# A minibinder against a cysteine-rich CPCC domain

The surface that the binder covered was made mostly of loops, with a few strand residues alongside. It offered a cluster of acidic side chains, a pair of histidines, a glycine- and proline-rich loop with accessible backbone, and a patch of lysines. This surface belonged to a cysteine-rich CPCC domain-containing protein from Bacillota, and the sequence used may represent a single domain.

Target sequence: MENKKGVIRIDGFPYIHCPVCGTLVEEHDICEKCGYHNSGYGEKLDGPQGPMKLTLRECKELYEKGLPFK

Starting minibinder, 84 residues: QLLFLSSKTRNKIMRIKNPIKQFFIKRIKKRPIKEVAEKAEKIVKTIKYIYEDEEDKDIKIYINYIENIVKLIKKNGVYALYLL

Co-folded model of the target and the binder:
């Protein structure tokens, strides 16, 4: 099903499901739906590991409430 | 200048630097470098928004630096990639 347990290769490019909203996005790209900038597959909930100031957990919570996050 | 940055500042810089490097590394063999750099410019614009109220001026200086490097890569191609 998945080529590398959650990483989907499309024409050689690595894709994941956005950890905030589930939209299919490239690794290290910004989600067009929710704006989350992912740090690749396997991000930790309480990181932060990438350029987002909030942790993944915090971004998911705000998204579920319909609130902006960055 | 870099030697005088706190470990907290250096960590934040690496959190910005590493995703931009990975973005290029994962794409440059399959896509034209100008296309990748144009996408990276949009990513840096978003990072500037994320850090717009950042009080640590070294972080803001670095974001401007990486923006300039991305523009240089767009103009000069892969030869500027080592500056990331």
């Amino acid at each position: 099903m998945e080529n590398k347990k959650g990483v989907i290769r499309i024409d050689g490019f690595p894709y994941i499901h956005c950890p905030v909203c589930g939209t299919l996005v490239e690794e290290h790209d910004i989600c067009e739906k929710c704006g989350y900038h992912n740090s690749g597959y396997g991000e930790k909930l309480d990181g932060p590991q990438g350029p987002m100031k909030l942790t993944l957990r915090e971004c998911k919570e705000l998204y579920e409430k319909g609130l902006p996050f960055k | 200048q870099l030697l005088f940055l706190s470990s907290k500042t250096r960590n934040k810089i690496m959190r910005i630097k590493n995703p931009i490097k990975q973005f290029f590394i994962k794409r440059i063999k399959k896509r034209p470098i100008k296309e990748v750099a144009e996408k990276a410019e949009k990513i840096v614009k978003t990072i500037k928004y994320i850090y717009e109220d950042e009080e640590d001026k070294d972080i803001k200086i670095y974001i401007n630096y990486i923006e300039n490097i991305v523009k240089l890569i767009k103009k000069n191609g892969v030869y500027a990639l080592y500056l990331l």

The binder initially met the target through its first two helices and the loop following each. All structures and outcomes described here were computed, and none was measured.

## Round 1: P19Y/Q22E/E41L

P19Y/Q22E/E41L ranked better than the start and became the working design. In binder helix 1, Pro19 had touched only target Pro51. Tyr19 also reached target His28 and His37 and hydrogen-bonded to the backbone of Asp29. Binder position 22 stayed against target His28, and position 41 had no steady contact. The tyrosine's broad ring and polar tip offered the likeliest explanation, although that replacement was not tested alone.

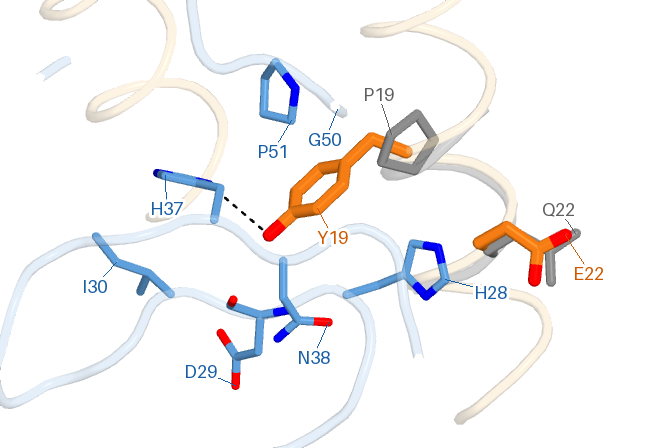
P19Y and Q22E near target His28, Asp29, His37 and Pro51, with old side chains gray, new ones orange and target residues blue. Throughout, dashed lines are the polar contacts of just the one model drawn; a bond that most other predictions lack is treated as absent in the text.

## Round 2: K26E/R27A/D53N

K26E/R27A/D53N ranked far worse than the working design and was dropped. The variant could not be placed reliably on the target. In binder helix 1, Lys26 had formed a salt bridge with target Glu27, and Arg27 with target Glu26 and Asp29, while binder Asp53 had only grazed target Lys70. Losing positive charge opposite the acidic cluster was a plausible cause.

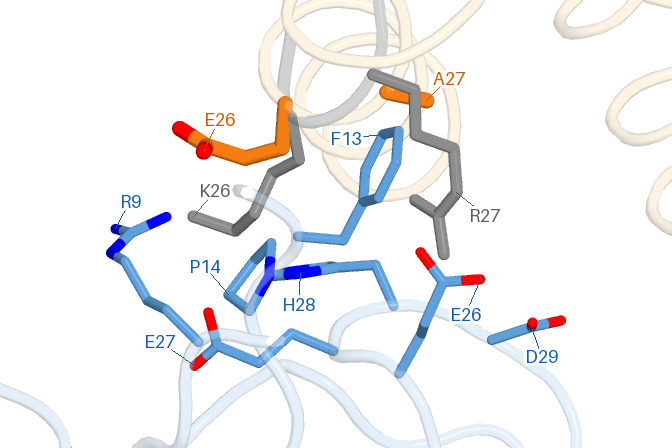
R27A and K26E, laid onto the earlier pose, beside target Glu26, Glu27 and Asp29.

## Round 3: Y51W

Y51W was expected to enhance affinity and was carried forward. At the end of binder helix 2, tryptophan kept the tyrosine's hydrogen bond to the backbone of target Pro51 and its contact with target Lys53. Binder Asp53 gained a salt bridge to that lysine. The larger ring may have seated this end of the helix better, though its own partners were unchanged.

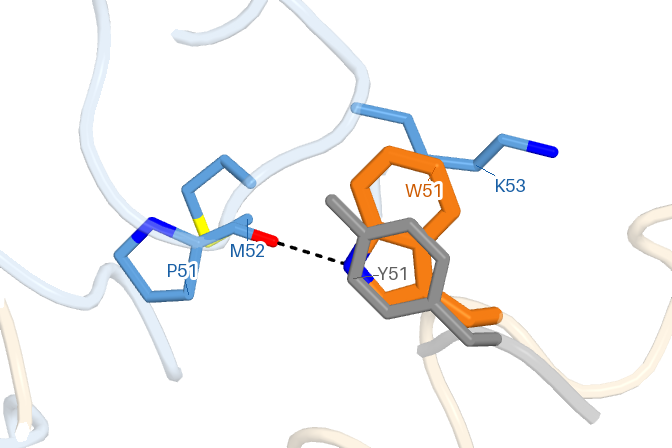
Y51W beside target Pro51, Met52 and Lys53.

## Round 4: Y19W/K42M/I43L/W51Y

Y19W/K42M/I43L/W51Y was predicted to be very harmful and was discarded. No dependable model of the complex emerged. Binder Tyr19 had hydrogen-bonded to target Asp29 and His37, an arrangement that a bulkier ring without a hydroxyl might not reproduce. Binder Lys42 and Ile43 had made little or no contact, but W51Y undid the previous gain, so the blame could not be assigned to one replacement.

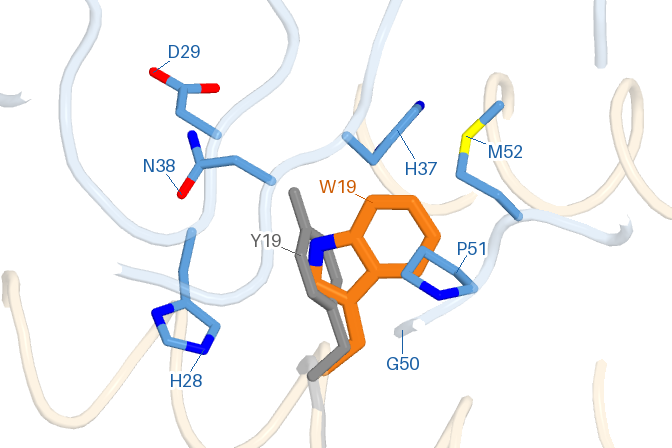
Y19W, laid onto the earlier pose, near target His28, Asp29, His37 and Pro51.

## Round 5: F23V/R27E/D53L/E54Q

With F23V/R27E/D53L/E54Q, the design ranked far lower and was set aside. Its position on the target became uncertain. Binder Phe23 had made only glancing contact, but R27E put an acid where arginine had paired with target Glu26 and Asp29. The loop replacements also removed the charges that had paired with target Lys53. Poorer charge matching at both sites probably contributed.

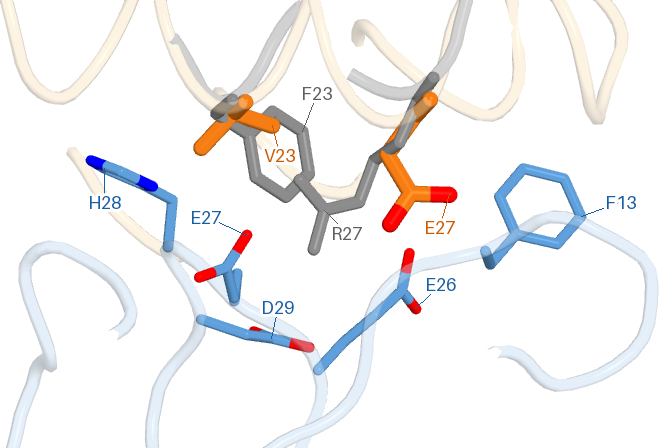
R27E and F23V, laid onto the earlier pose, near target Glu26, His28 and Asp29.

## Round 6: Y19R/Y49D/D53G/E54F

Y19R/Y49D/D53G/E54F was expected to reduce affinity sharply and was not kept. It removed the binder's Tyr19 ring from beside the target histidines, its Tyr49 ring from target Lys70, and both acids that had engaged target Lys53. With no trustworthy pose and several simultaneous changes, these losses could not be separated.

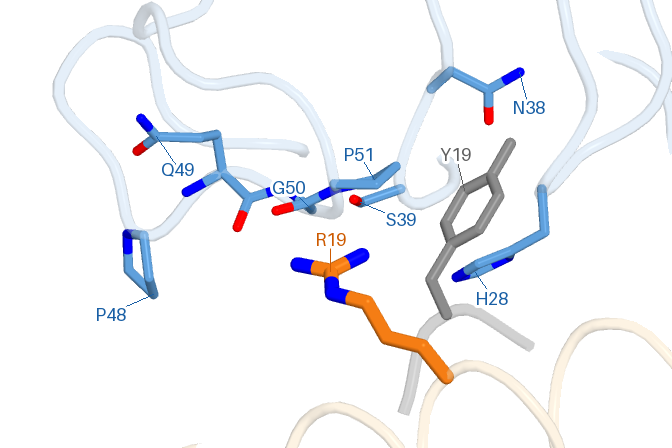
Y19R, laid onto the earlier pose, near target His28, Asn38 and Pro51.

## Round 7: T46R

T46R ranked worse, so the working design kept its threonine. In binder helix 2, Thr46 had rested on target Ile30 and hydrogen-bonded to His37. Arginine touched both but lacked that bond. Binder Tyr19 also lost its hydrogen bond to target His37, and binder Arg27 its salt bridge to target Asp29. Whether these losses caused the decline was unclear.

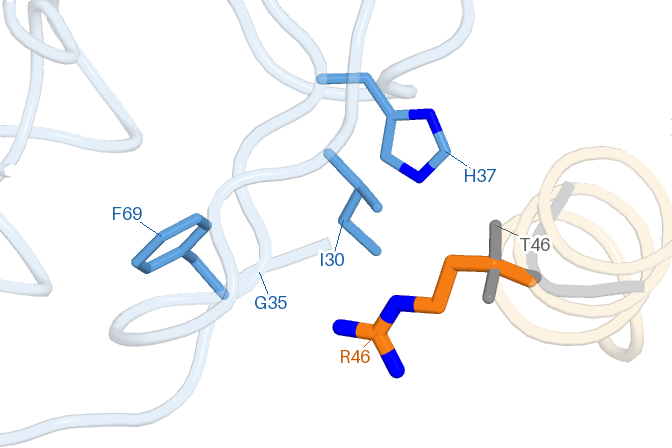
T46R beside target Ile30, His37 and Phe69.

## Round 8: K30Y

K30Y left the ranking about the same and was not adopted. In the loop after binder helix 1, lysine had leaned on target Phe13, and tyrosine touched Gly12 as well. Elsewhere, binder Ile43 gained packing while Glu52 lost its salt bridge to target Lys70. Position 30 apparently did not require a positive charge.

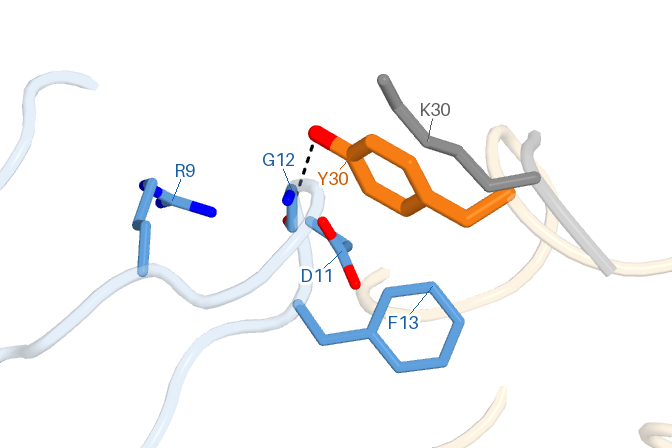
K30Y beside target Gly12 and Phe13.

## Round 9: V36I/Y79H/A80V/Y82H

The V36I/Y79H/A80V/Y82H variant was expected to be a weaker binder and was dropped. None of these positions, in binder helices 2 and 4, touched the target steadily before or after. The contacts did not explain the result, though an effect on the binder's own fold was possible.

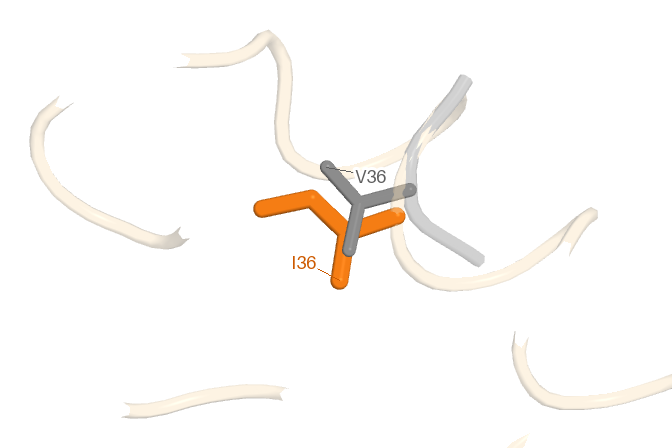
V36I, with no target residue close enough to be drawn.

## Round 10: T46A

T46A was predicted to be harmless but brought no clear gain, and threonine stayed. Alanine scarcely reached target Ile30 and His37. Binder Tyr19 traded its hydrogen bond to target His37 for one to the backbone of Asn38, and binder Arg27 lost its bridge to target Asp29. The same losses had accompanied T46R, so they seemed insufficient to explain that earlier decline.

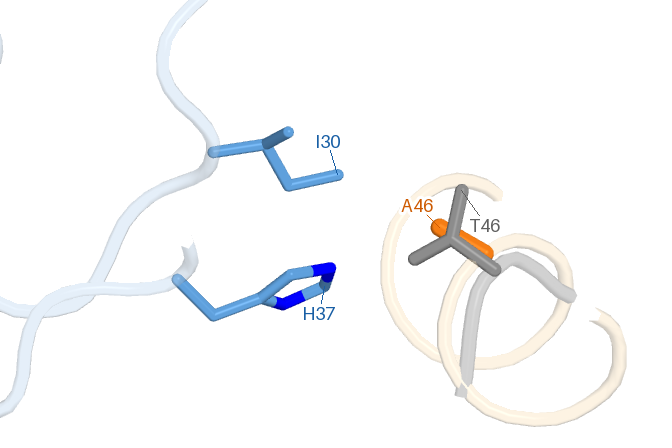
T46A beside target Ile30 and His37.

## Round 11: R15E/F23Q/K26A/E52V

R15E/F23Q/K26A/E52V ranked far worse and was rejected. No convincing bound arrangement was found. In binder helix 1, Arg15 had hydrogen-bonded to the backbone of target Gln49, Gly50 and Met52, and glutamate could not replace it as a donor. The binder also gave up Lys26 and Glu52, the salt-bridge partners of target Glu27 and Lys70. Any of these losses could have mattered.

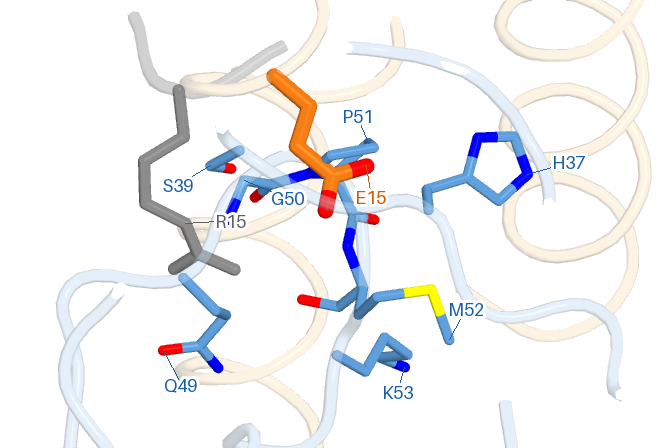
R15E, laid onto the earlier pose, near target Gln49, Gly50 and Met52.

## Round 12: N11D/I50R/W51Y/I61Y

N11D/I50R/W51Y/I61Y was expected to give a much weaker binder and went no further. In binder helix 2, Ile50 had nestled against target Met52, Lys53 and Lys70. Arginine gained a hydrogen bond to target His37 but lost the Lys53 contact, and its charge may have suited the nearby lysines poorly. Binder Arg15 also lost backbone bonds, and the favorable Trp51 was reverted. Binder positions 11 and 61 made no steady contact.

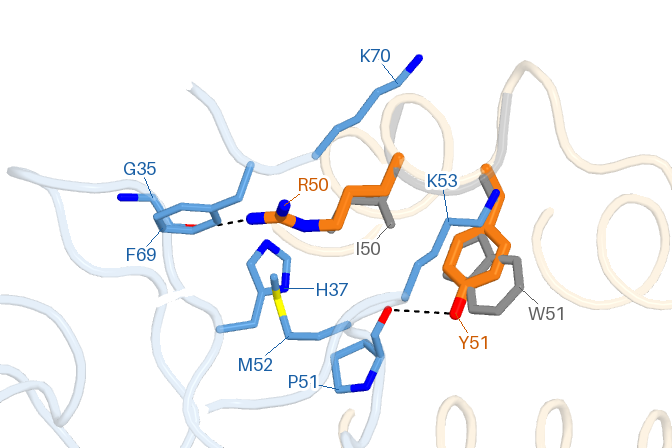
I50R and W51Y near target His37, Met52, Lys53 and Lys70.

## Round 13: F23D/K26E/R27Q

F23D/K26E/R27Q ranked far lower, leaving the working design unchanged. The binder's new Asp23 touched target His28, but its position 26 lost steady contact, and its Gln27 offered only a hydrogen bond to target Glu26. Salt bridges had disappeared while acids were added opposite an acidic surface, which again suggested a charge mismatch.

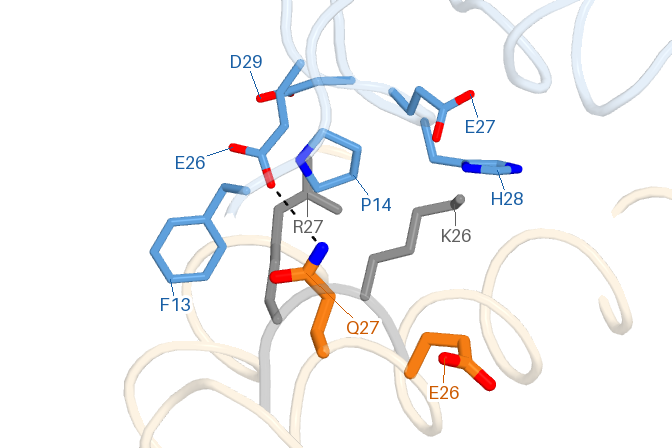
R27Q and K26E near target Glu26, Glu27 and Asp29.

## Round 14: E35K/I43N/T46R/I73A

E35K/I43N/T46R/I73A was predicted to be helpful, and all four replacements entered the working design. In binder helix 2, Ile43 had only brushed the target, whereas Asn43 hydrogen-bonded to target Asp29 and lay against Ile30. Binder Arg46 touched target Ile30 and His37 and bonded to the backbone of Phe69. Binder positions 35 and 73 had no steady contact.

Because T46R alone had ranked worse, its companions may have helped it fit or simply outweighed its cost.

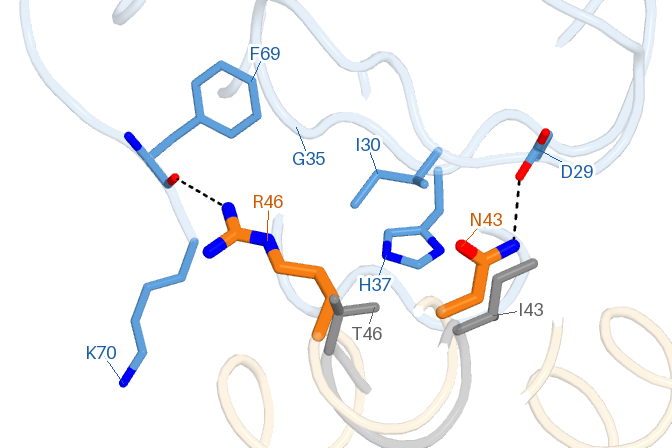
T46R and I43N near target Asp29, Ile30, His37 and Phe69.

## Round 15: E54D

E54D ranked lower than the new working design and was not retained. In the loop after binder helix 2, either acid formed a salt bridge with target Lys53, and only small shifts appeared elsewhere. The contacts gave no clear reason, although the shorter aspartate may have paired with poorer geometry.

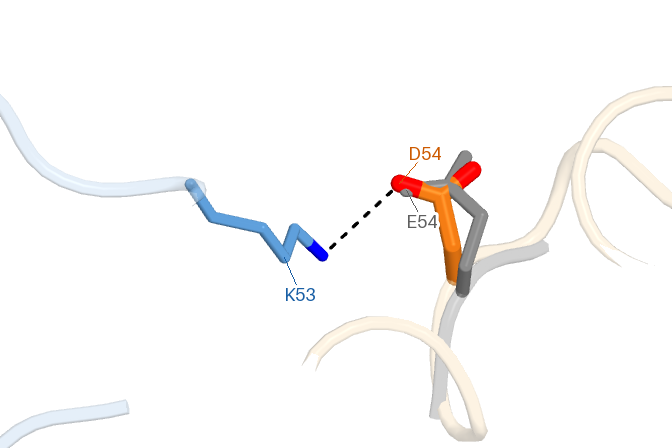
E54D beside target Lys53.

## Round 16: R27Q

R27Q was expected to reduce affinity greatly, so arginine stayed. Binder Arg27 had bridged target Glu26 and Asp29 and hydrogen-bonded to the backbone of Glu27. Glutamine merely skimmed target Phe13 and Glu26. This single replacement isolated the importance of Arg27 and suggested that a neutral polar group could not substitute for its charge and reach.

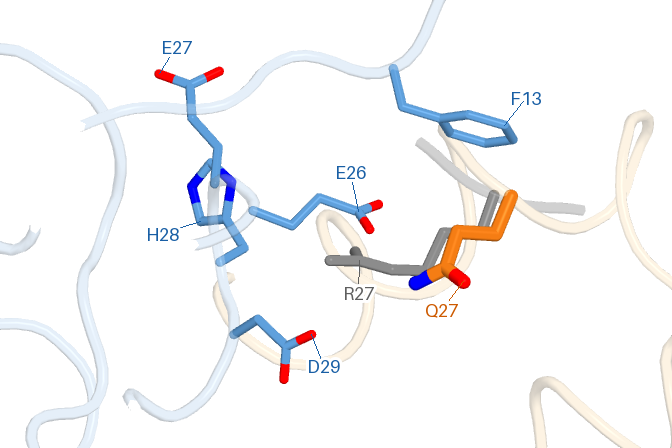
R27Q near target Phe13, Glu26, Glu27 and Asp29.

## Round 17: R15H

R15H was predicted to be harmful and was left out. Histidine still lay against target Pro48 and Gly50, but lost the bonds that binder Arg15 had made to the backbone of those residues and of target Met52. Arginine's length and multiple hydrogen-bond donors probably suited this loop better than packing alone.

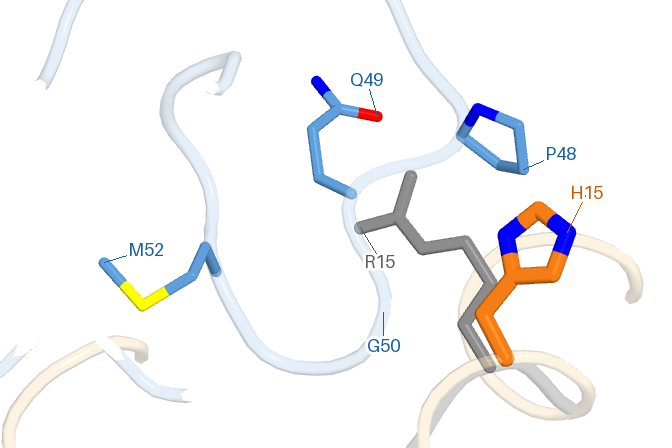
R15H beside target Pro48, Gly50 and Met52.

## The resulting design

The best design came from round 14 and ranked far better than the start, with a confidently predicted interface. It carried P19Y/Q22E/E35K/E41L/I43N/T46R/Y51W/I73A.

Final sequence: QLLFLSSKTRNKIMRIKNYIKEFFIKRIKKRPIKKVAEKALKNVKRIKYIWEDEEDKDIKIYINYIENIVKLAKKNGVYALYLL

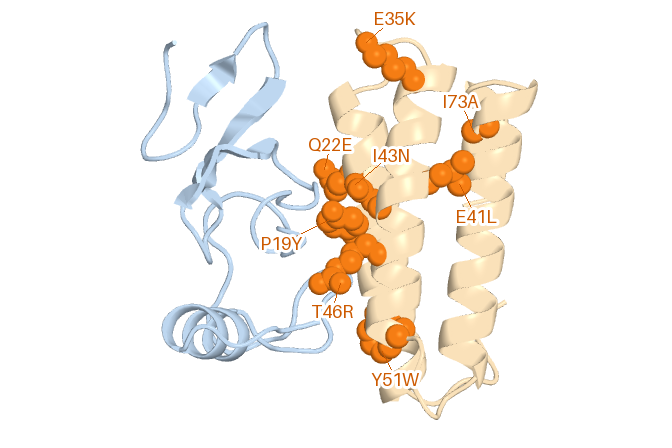
The whole final complex, with the target pale blue, the binder pale orange and side chains that differ from the start as orange spheres.

## What this target wanted from a binder

The predictions favored positive charge opposite the target's Glu26, Glu27 and Asp29. Binder Arg27 had the clearest support, with Lys26, Arg31 and Lys39 supplying further salt bridges. Opposite target Lys53 and Lys70, they favored an acidic binder loop at positions 52 to 54, with glutamate over aspartate at 54.

Along the target loop from Pro48 to Lys53, single replacements supported arginine at binder position 15 and tryptophan at 51, both bonding to backbone. Tyrosine at binder position 19 against the histidines, asparagine at 43 and hydrophobic isoleucine at 50 were supported only by grouped changes. Binder position 30 tolerated tyrosine and 46 tolerated alanine, while arginine at 46 was favored only in combination.

The predictions argued against neutralizing or reversing the charges that faced the acidic cluster, and against giving up the backbone bonds of binder Arg15. Positions away from the interface also called for care, since one set of replacements there ranked worse without touching the target.